The target is an acyl-CoA thioesterase from Bacteroidota, and the site on it spans a strand near the N-terminus, helical surfaces and neighbouring loops.

Target sequence: MDIDLSTFKFSFPIQMRWSDMDPLGHANNGIYVTYFEIARGKYMIEACPNWNWEKDMFLIASVTVDFHRELLLTAEDAKVHIRTSDIGNKSFVLDYVITSVKNGETIIHASGNTTQIMFDMKSRKTIKIPNWVRASLIDFDNVVTDVS

Starting antibody Fv: VH: EVQLQESGPSLVKPSQTLSLTCSVTGDSLTTGRSSWIRKFPGNKLEYMGYILSYGNTYYHPSLKSRISITRDTSKNQYYLQLNSVTTEDTATYYCARKKDDYWGQGTSVTVSS VL: DIVLTQSPATLSVTPGDSVSLSCRASQSILLLLHWYQQKSHESPRLLIKYTDELMSGIPSRFSGSGSGTDFTLSINSVETEDFGMYFCQQSIRDPKTFGGGTKLEIK

Modelled complex:
């Protein structure tokens, strides 16, 4: 994906731990999915203020991670950036970028996306994205849709 | 109950910097969007910009070169700085939170020599 | 920028009348249209969010409708406390923009 960070309104700091690193001191490839997940939890609250994890849920249908540069424990200002890039009938796509800063320059370490499918806890079925969730995501990220 | 209160000067000279404070009680700045909106004479409203829970800012394009929105979460305050003001910046300034569900009283600012 | 055009600019009514205030957007804003009331010497108050979601504490005589480019705020049986300015605001794109307002005044 072409990465334009100015389109990402949300970012969340990464709390890196020694246990996240491989023996060479680089973030383990699998840990990036965990960084996405932690930040996604905060993103939903920020983008959808009435979101309640006790009542509102989605399933993850897919995850994609592209690795660009190794992330070290000593990286300064490590962050996950998240945006909603597409909204379907029952699903929506989040884009992720992991960055740090070196000498005032932004370094891109990884990028990816996830597809979330809205899920109703009571009926145990996938559901259409509720209008208030859809409106909140569009409001937050100015998502372009084909729906008029 | 969430309460917002604007404070700062009521008169600023042209070319100076306007600095305003929004003091928030009943809610934490670490949750929700914090905004500045102004109302010009003639009842025109302008959405100046906002700061998000984790520090990201967004500014009206016409103000981007001279606006700054910052916060101090330990004081539960957020701030507007508008550089190089002119008489066109005379307005009532409001702070607002949680996608503009909660507004302060407003503070009237006149830019005049 | 998305321009919101409110009409009429002024609406003079007698308490008890039912009224409709119009907001037209220069391009589709889907359902991301919000209505504010501002009485003299007060701050704006959010009445309706996302076209038709009435905020807590707002009387049920207020309602909203519309989609796309054409939106309406309706007040059934205007009360004396309802007089003041009404603004619409879109949130689909930055910069967020407001309409020019409709003044609701006593006839």
């Amino acid at each position: 994906m072409d990465i334009d960070l100015s389109t990402f309104k949300f970012s969340f700091p990464i709390q890196m731990r020694w246990s996240d690193m491989d023996p060479l001191g680089h973030a383990n490839n699998g840990i990036y999915v965990t960084y996405f997940e932690i930040a996604r939890g905060k993103y939903m609250i920020e983008a959808c203020p009435n979101w309640n994890w006790e009542k509102d849920m989605f399933l993850i249908a897919s995850v994609t991670v592209d690795f660009h540069r190794e992330l070290l424990l000593t990286a300064e200002d490590a962050k996950v950036h998240i945006r909603t890039s597409d909204i379907g009938n029952k699903s929506f796509v989040l884009d992720y970028v992991i960055t740090s800063v070196k000498n005032g320059e932004t370094i891109i370490h990884a990028s990816g996306n996830t597809t979330q499918i809205m899920f109703d806890m009571k009926s145990r079925k996938t559901i259409k994205i509720p209008n208030w969730v859809r409106a909140s995501l569009i409001d937050f990220d100015n998502v372009v849709t084909d729906v008029s | 109950e969430v309460q917002l209160q604007e404070s700062g000067p009521s008169l600023v000279k042209p070319s100076q910097t306007l600095s305003l404070t929004c003091s928030v009680t009943g809610d934490s700045l670490t949750t929700g969007r914090s905004s500045w909106i102004r109302k010009f004479p003639g009842n025109k409203l302008e959405y100046m910009g906002y700061i998000l829970s984790y520090g990201n800012t967004y500014y009206h394009p016409s103000l981007k070169s001279r606006i700054s929105i910052t916060r101090d979460t330990s004081k539960n305050q957020y701030y507007l700085q508008l550089n190089s003001v002119t008489t066109e910046d005379t307005a009532t300034y409001y702070c607002a939170r949680k996608k503009d569900d909660y507004w302060g009283q407003g503070t009237s600012v006149t830019v005049s020599s | 920028d998305i321009v919101l055009t409110q009409s009429p600019a002024t609406l003079s009514v007698t308490p008890g009348d039912s009224v409709s205030l119009s907001c037209r957007a220069s391009q589709s804003i889907l359902l991301l249209l919000h209505w504010y009331q501002q009485k003299s010497h007060e701050s704006p108050r959010l009445l309706i969010k996302y076209t038709d979601e009435l905020m807590s504490g707002i009387p049920s005589r207020f309602s909203g409708s519309g989609s796309g480019t054409d939106f309406t705020l309706s007040i059934n049986s205007v009360e004396t406390e309802d007089f003041g300015m009404y603004f619409c605001q879109q949130s689909i794109r930055d910069p967020k923009t407001f309409g020019g307002g409709t003044k609701l005044e006593i006839k």

Antibody residues are marked HC (heavy chain) or LC (light chain), and unmarked residues are the target's. Numbering is sequential along each chain. All structures are computed, and so is every verdict on whether binding improves, weakens or holds; nothing is measured. Each mutant is made from and compared with the incumbent, the best design so far.

## Mutant 1

What happens with HC Y54→F and N56→F in CDR-H2, plus HC K99→Q in CDR-H3?

The mutant is predicted to bind far better and becomes the incumbent. HC F54 stays against F10 and F12 but leaves K42. HC F56 still lies on K9, without asparagine's hydrogen bonds to S11, and HC Q99 keeps P49 while losing a bond to the A47 backbone. Elsewhere, HC G32 gains a backbone hydrogen bond to E46. A less polar CDR-H2 may suit the aromatic strand, but no mutation can be credited alone.

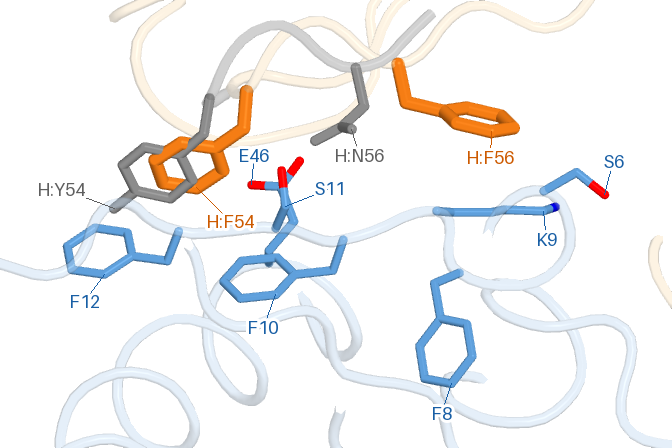
HC Y54→F and N56→F near K9, F10, S11 and F12, with old side chains gray, new ones orange and target residues blue. Only one of the repeated predictions is pictured each time, with dashes for its possible hydrogen bonds; some don't hold up in repeat predictions, and the text doesn't count them.

## Mutant 2

How does LC L31→M in CDR-L1 fare?

It is predicted to be helpful and is carried forward. Leucine rests on N131, whereas methionine reaches R134 and A135, perhaps because an unbranched, flexible chain fits along this helix more easily.

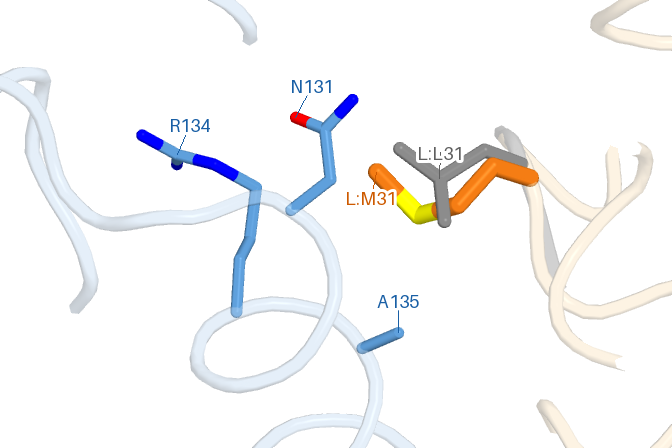
LC L31→M beside N131, R134 and A135.

## Mutant 3

Does LC S91→V in CDR-L3 matter?

It is predicted to be harmless but no improvement, so the incumbent stays. Valine replaces serine's hydrogen bond to D139 with packing on the same residue, apparently an even trade.

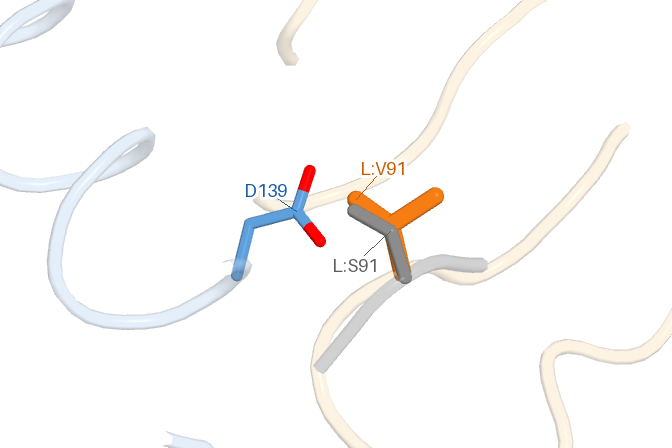
LC S91→V beside D139.

## Mutant 4

What does reversing a CDR-L3 charge with LC R93→D do?

The mutant underperforms in silico and is dropped. Arginine only grazes N142, V143 and V144, and aspartate grazes just N142. Such faint contacts explain little, though extra negative charge may be unwelcome in a loop serving D139.

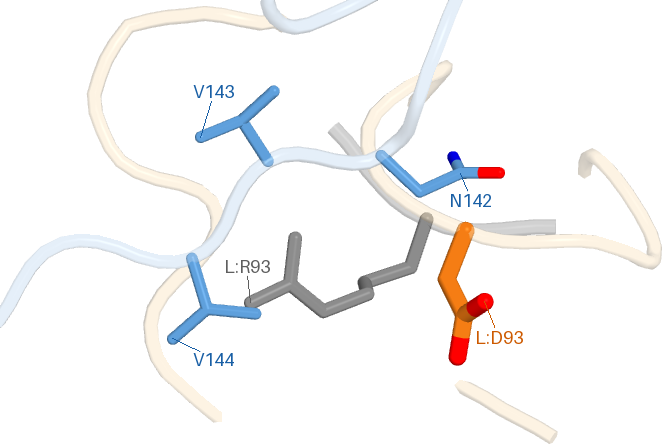
LC R93→D near N142, V143 and V144.

## Mutant 5

What follows from HC F54→V with HC F56→D?

The pair is predicted to be severely damaging and is discarded. The phenylalanines cover F10, F12 and K9, but the mutant cannot be placed reliably on the target. Losing broad nonpolar surface is a plausible cause.

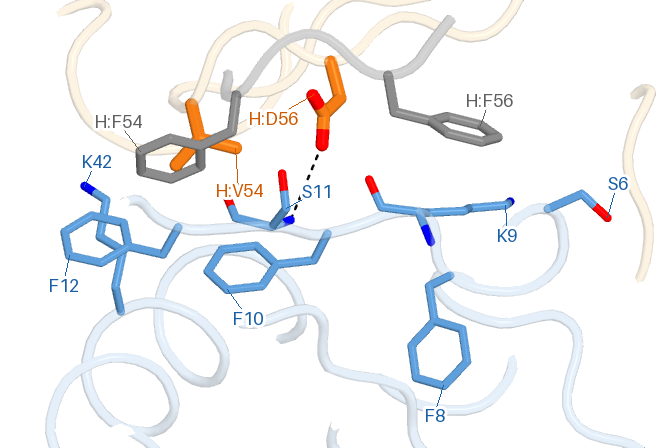
HC F54→V and F56→D with K9, F10, S11 and F12.

## Mutant 6

How do LC Y50→M in CDR-L2 and LC S91→K perform together?

Predicted binding is about the same, and neither is kept. Methionine retains A135 and meets N131, giving up tyrosine's contact with W132 and hydrogen bond to S136. Lysine lies against D139 without serine's hydrogen bond or a salt bridge. New bonds from LC D94 and LC K96 to N142 may compensate.

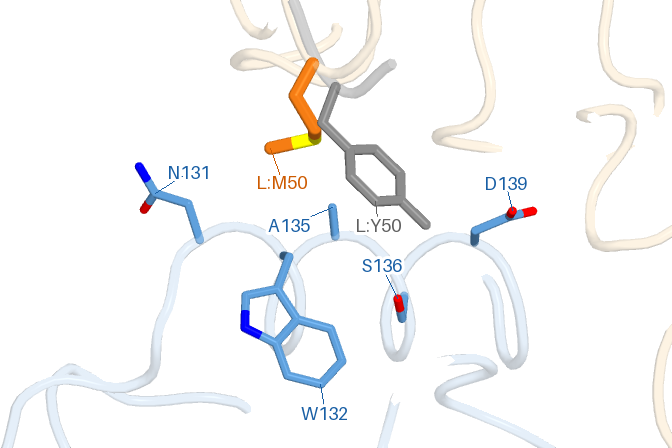
LC Y50→M among N131, W132, A135 and S136.

## Mutant 7

What is the effect of HC T31→I in CDR-H1?

It ties with the incumbent in silico and is set aside. Threonine only brushes E46, while isoleucine settles against I45, a nonpolar contact that seems to add little.

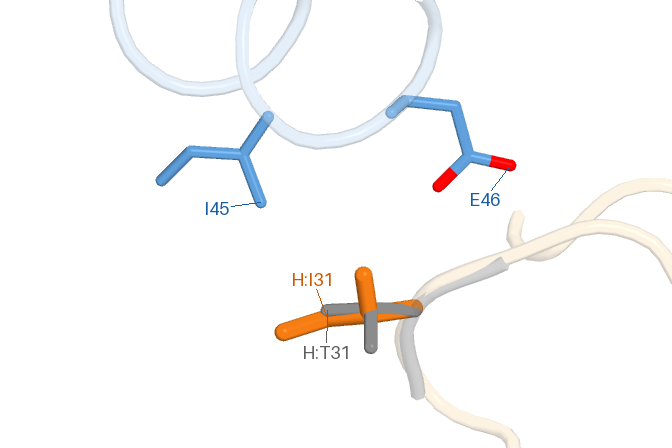
HC T31→I near I45 and E46.

## Mutant 8

What if HC F54→Y and F56→N restore the starting residues, alongside HC Q99→R?

This mutant is predicted to bind far worse and is rejected. The K42 contact and S11 hydrogen bonds return. Where glutamine simply rests on P49, arginine adds a salt bridge to D139 and bonds to the backbones of E46, A47 and S136, while HC G32 loses its bond to E46. Burying polar groups may cost more than these bonds repay, although the mutations' effects cannot be separated.

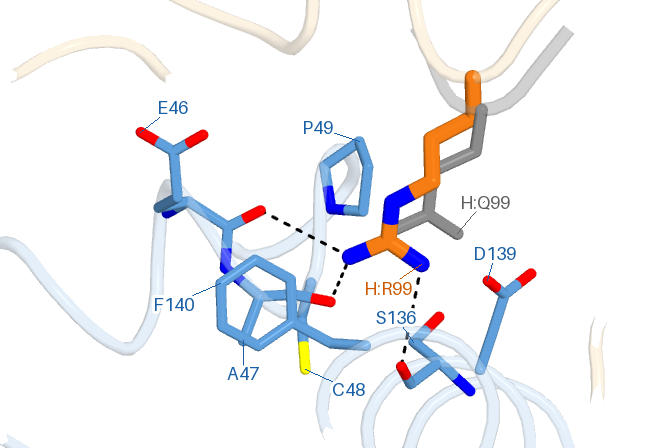
HC Q99→R among E46, A47, P49, S136 and D139.

## Mutant 9

Where do HC L52→V in CDR-H2 and LC Y50→H lead?

Together they are predicted to be tolerated, without displacing the incumbent. Valine keeps F140 but loses K9, and histidine keeps A135 but loses W132 and S136. New packing elsewhere, including HC F54 on P13, may offset the smaller side chains.

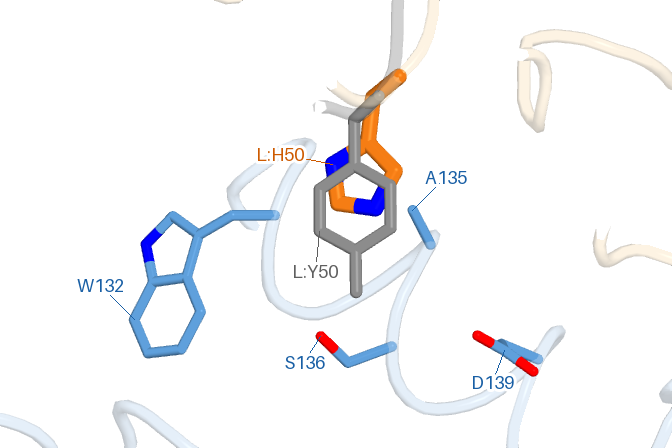
LC Y50→H near W132, A135, S136 and D139.

## Mutant 10

What comes of HC G32→Y, HC S53→Y and LC M31→Y?

The mutant performs about level in silico and is not adopted. HC Y32 preserves glycine's backbone bond to E46 and reaches I45 and P49, while LC Y31 adds N131 to methionine's contacts. HC Y53 loses serine's hydrogen bonding to E46, and CDR-L3 loses bonds to D139 and N142, so gains and losses may cancel.

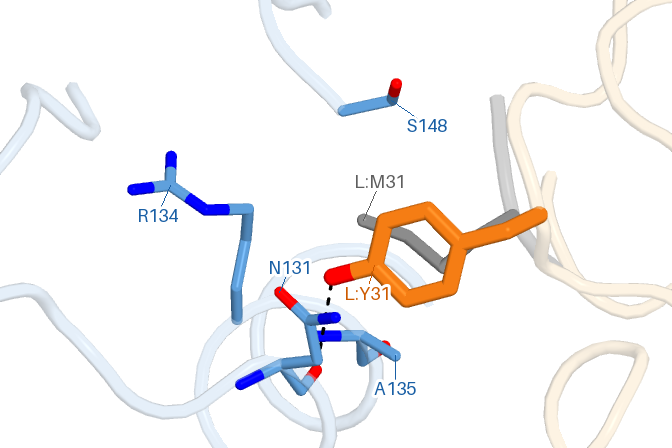
LC M31→Y beside N131, R134 and A135.

## Mutant 11

How does CDR-H1 respond to HC G32→D?

The mutation is predicted to be very harmful, so glycine stays. Its backbone bonds to E46, whereas the mutant yields no trustworthy binding geometry. Since tyrosine fits here in mutant 10, repulsion from E46 is a likelier cause than size.

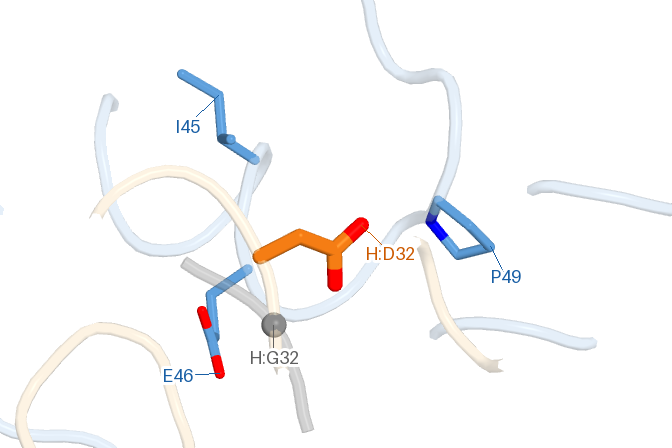
HC G32→D with I45, E46 and P49.

## Mutant 12

What results from HC Y50→G, LC Y50→D and LC D94→Y?

The combination underperforms heavily in silico and is abandoned. No dependable complex emerges. In the incumbent, HC Y50 hydrogen-bonds to K9, LC D94 forms a salt bridge with it, and LC Y50 covers W132 and A135. Removing partners of K9 or putting an acid near D139 could each contribute.

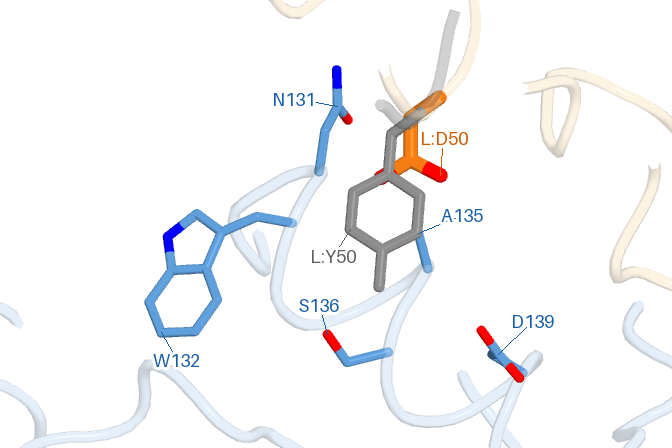
LC Y50→D, overlaid on the incumbent's pose, near W132, A135, S136 and D139.

## Mutant 13

Does LC K96→R in CDR-L3 change anything?

It is predicted to be advantageous, giving a new incumbent. Like lysine, arginine forms a salt bridge with D139 and bonds to its backbone, but it also brings positive charge close to K9. The contacts do not explain the gain, though the broad guanidinium group may offer better bonding geometry.

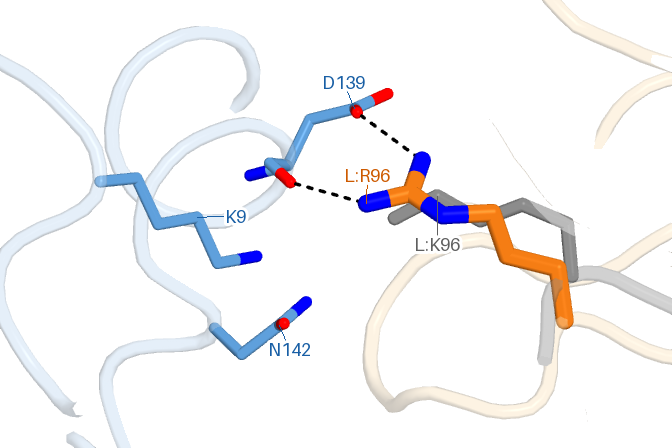
LC K96→R with K9, D139 and N142.

## Mutant 14

What about LC L32→V in CDR-L1?

The mutant is predicted to bind worse, and leucine remains. Leucine nestles against A135, I138 and D139, whereas valine only skims I138 and D139 and is probably too short to fill the space.

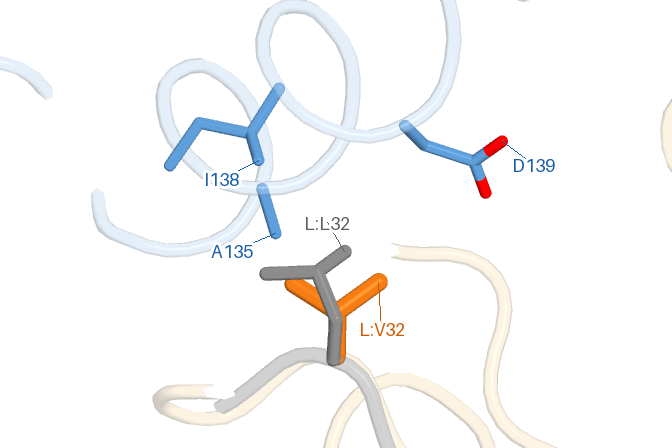
LC L32→V beside A135, I138 and D139.

## Mutant 15

How does LC D94→F fare alone?

It is predicted to be highly damaging and is not kept. Phenylalanine cannot make aspartate's salt bridge with K9, and modelling finds no convincing placement. Together with mutant 12, this suggests that the charge pair is an anchor.

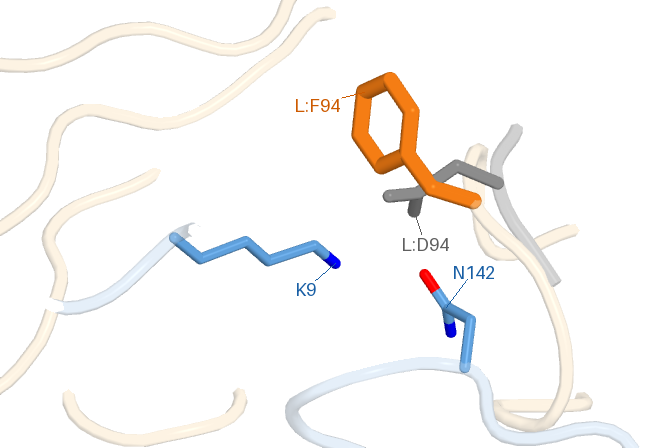
LC D94→F, overlaid on the incumbent's pose, near K9 and N142.

## Mutant 16

What happens when HC S53→A in CDR-H2 accompanies LC S91→V?

The pair outperforms the incumbent in silico and is retained. The serines' hydrogen bonds to E46 and D139 disappear: alanine hardly reaches E46, valine presses against D139, and LC Y50 gains packing on S136. Valine alone is neutral in mutant 3, so the gain may come from alanine, the pairing, or the newer LC R96 background.

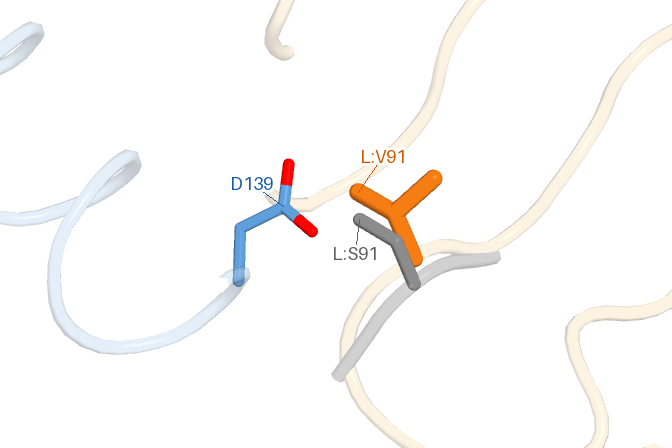
LC S91→V next to D139.

## The resulting design

Mutant 16 is the best overall and is predicted to bind far better than the start. It carries HC S53→A, Y54→F, N56→F and K99→Q, with LC L31→M, S91→V and K96→R.

Final sequence: VH: EVQLQESGPSLVKPSQTLSLTCSVTGDSLTTGRSSWIRKFPGNKLEYMGYILAFGFTYYHPSLKSRISITRDTSKNQYYLQLNSVTTEDTATYYCARKQDDYWGQGTSVTVSS VL: DIVLTQSPATLSVTPGDSVSLSCRASQSILMLLHWYQQKSHESPRLLIKYTDELMSGIPSRFSGSGSGTDFTLSINSVETEDFGMYFCQQVIRDPRTFGGGTKLEIK

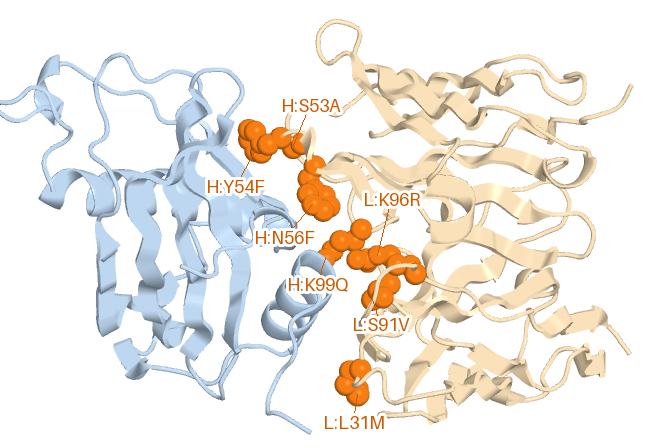
The final complex, with the target pale blue, the antibody pale orange and side chains that differ from the start as orange spheres.

The predictions favor complementary charges surrounded by nonpolar packing. K9 takes an acid at LC 94 and a hydrogen bond from HC Y50. D139 takes positive partners at HC 33 and LC 96, with arginine preferred to lysine at the latter. Phenylalanines at HC 54 and HC 56 cover the stretch from K9 to F12 and are favored as a set with glutamine at HC 99. The helix bearing A135 and I138 prefers leucine's reach at LC 32 and methionine over leucine at LC 31, while HC 31, LC 50 and LC 91 accept some variety.

The predictions disfavor aspartate at HC 32 or LC 93, an aromatic ring at LC 94, a shorter side chain at LC 32, and replacing both CDR-H2 phenylalanines with small residues. Extra hydrogen bonds alone are no assurance of better predicted binding.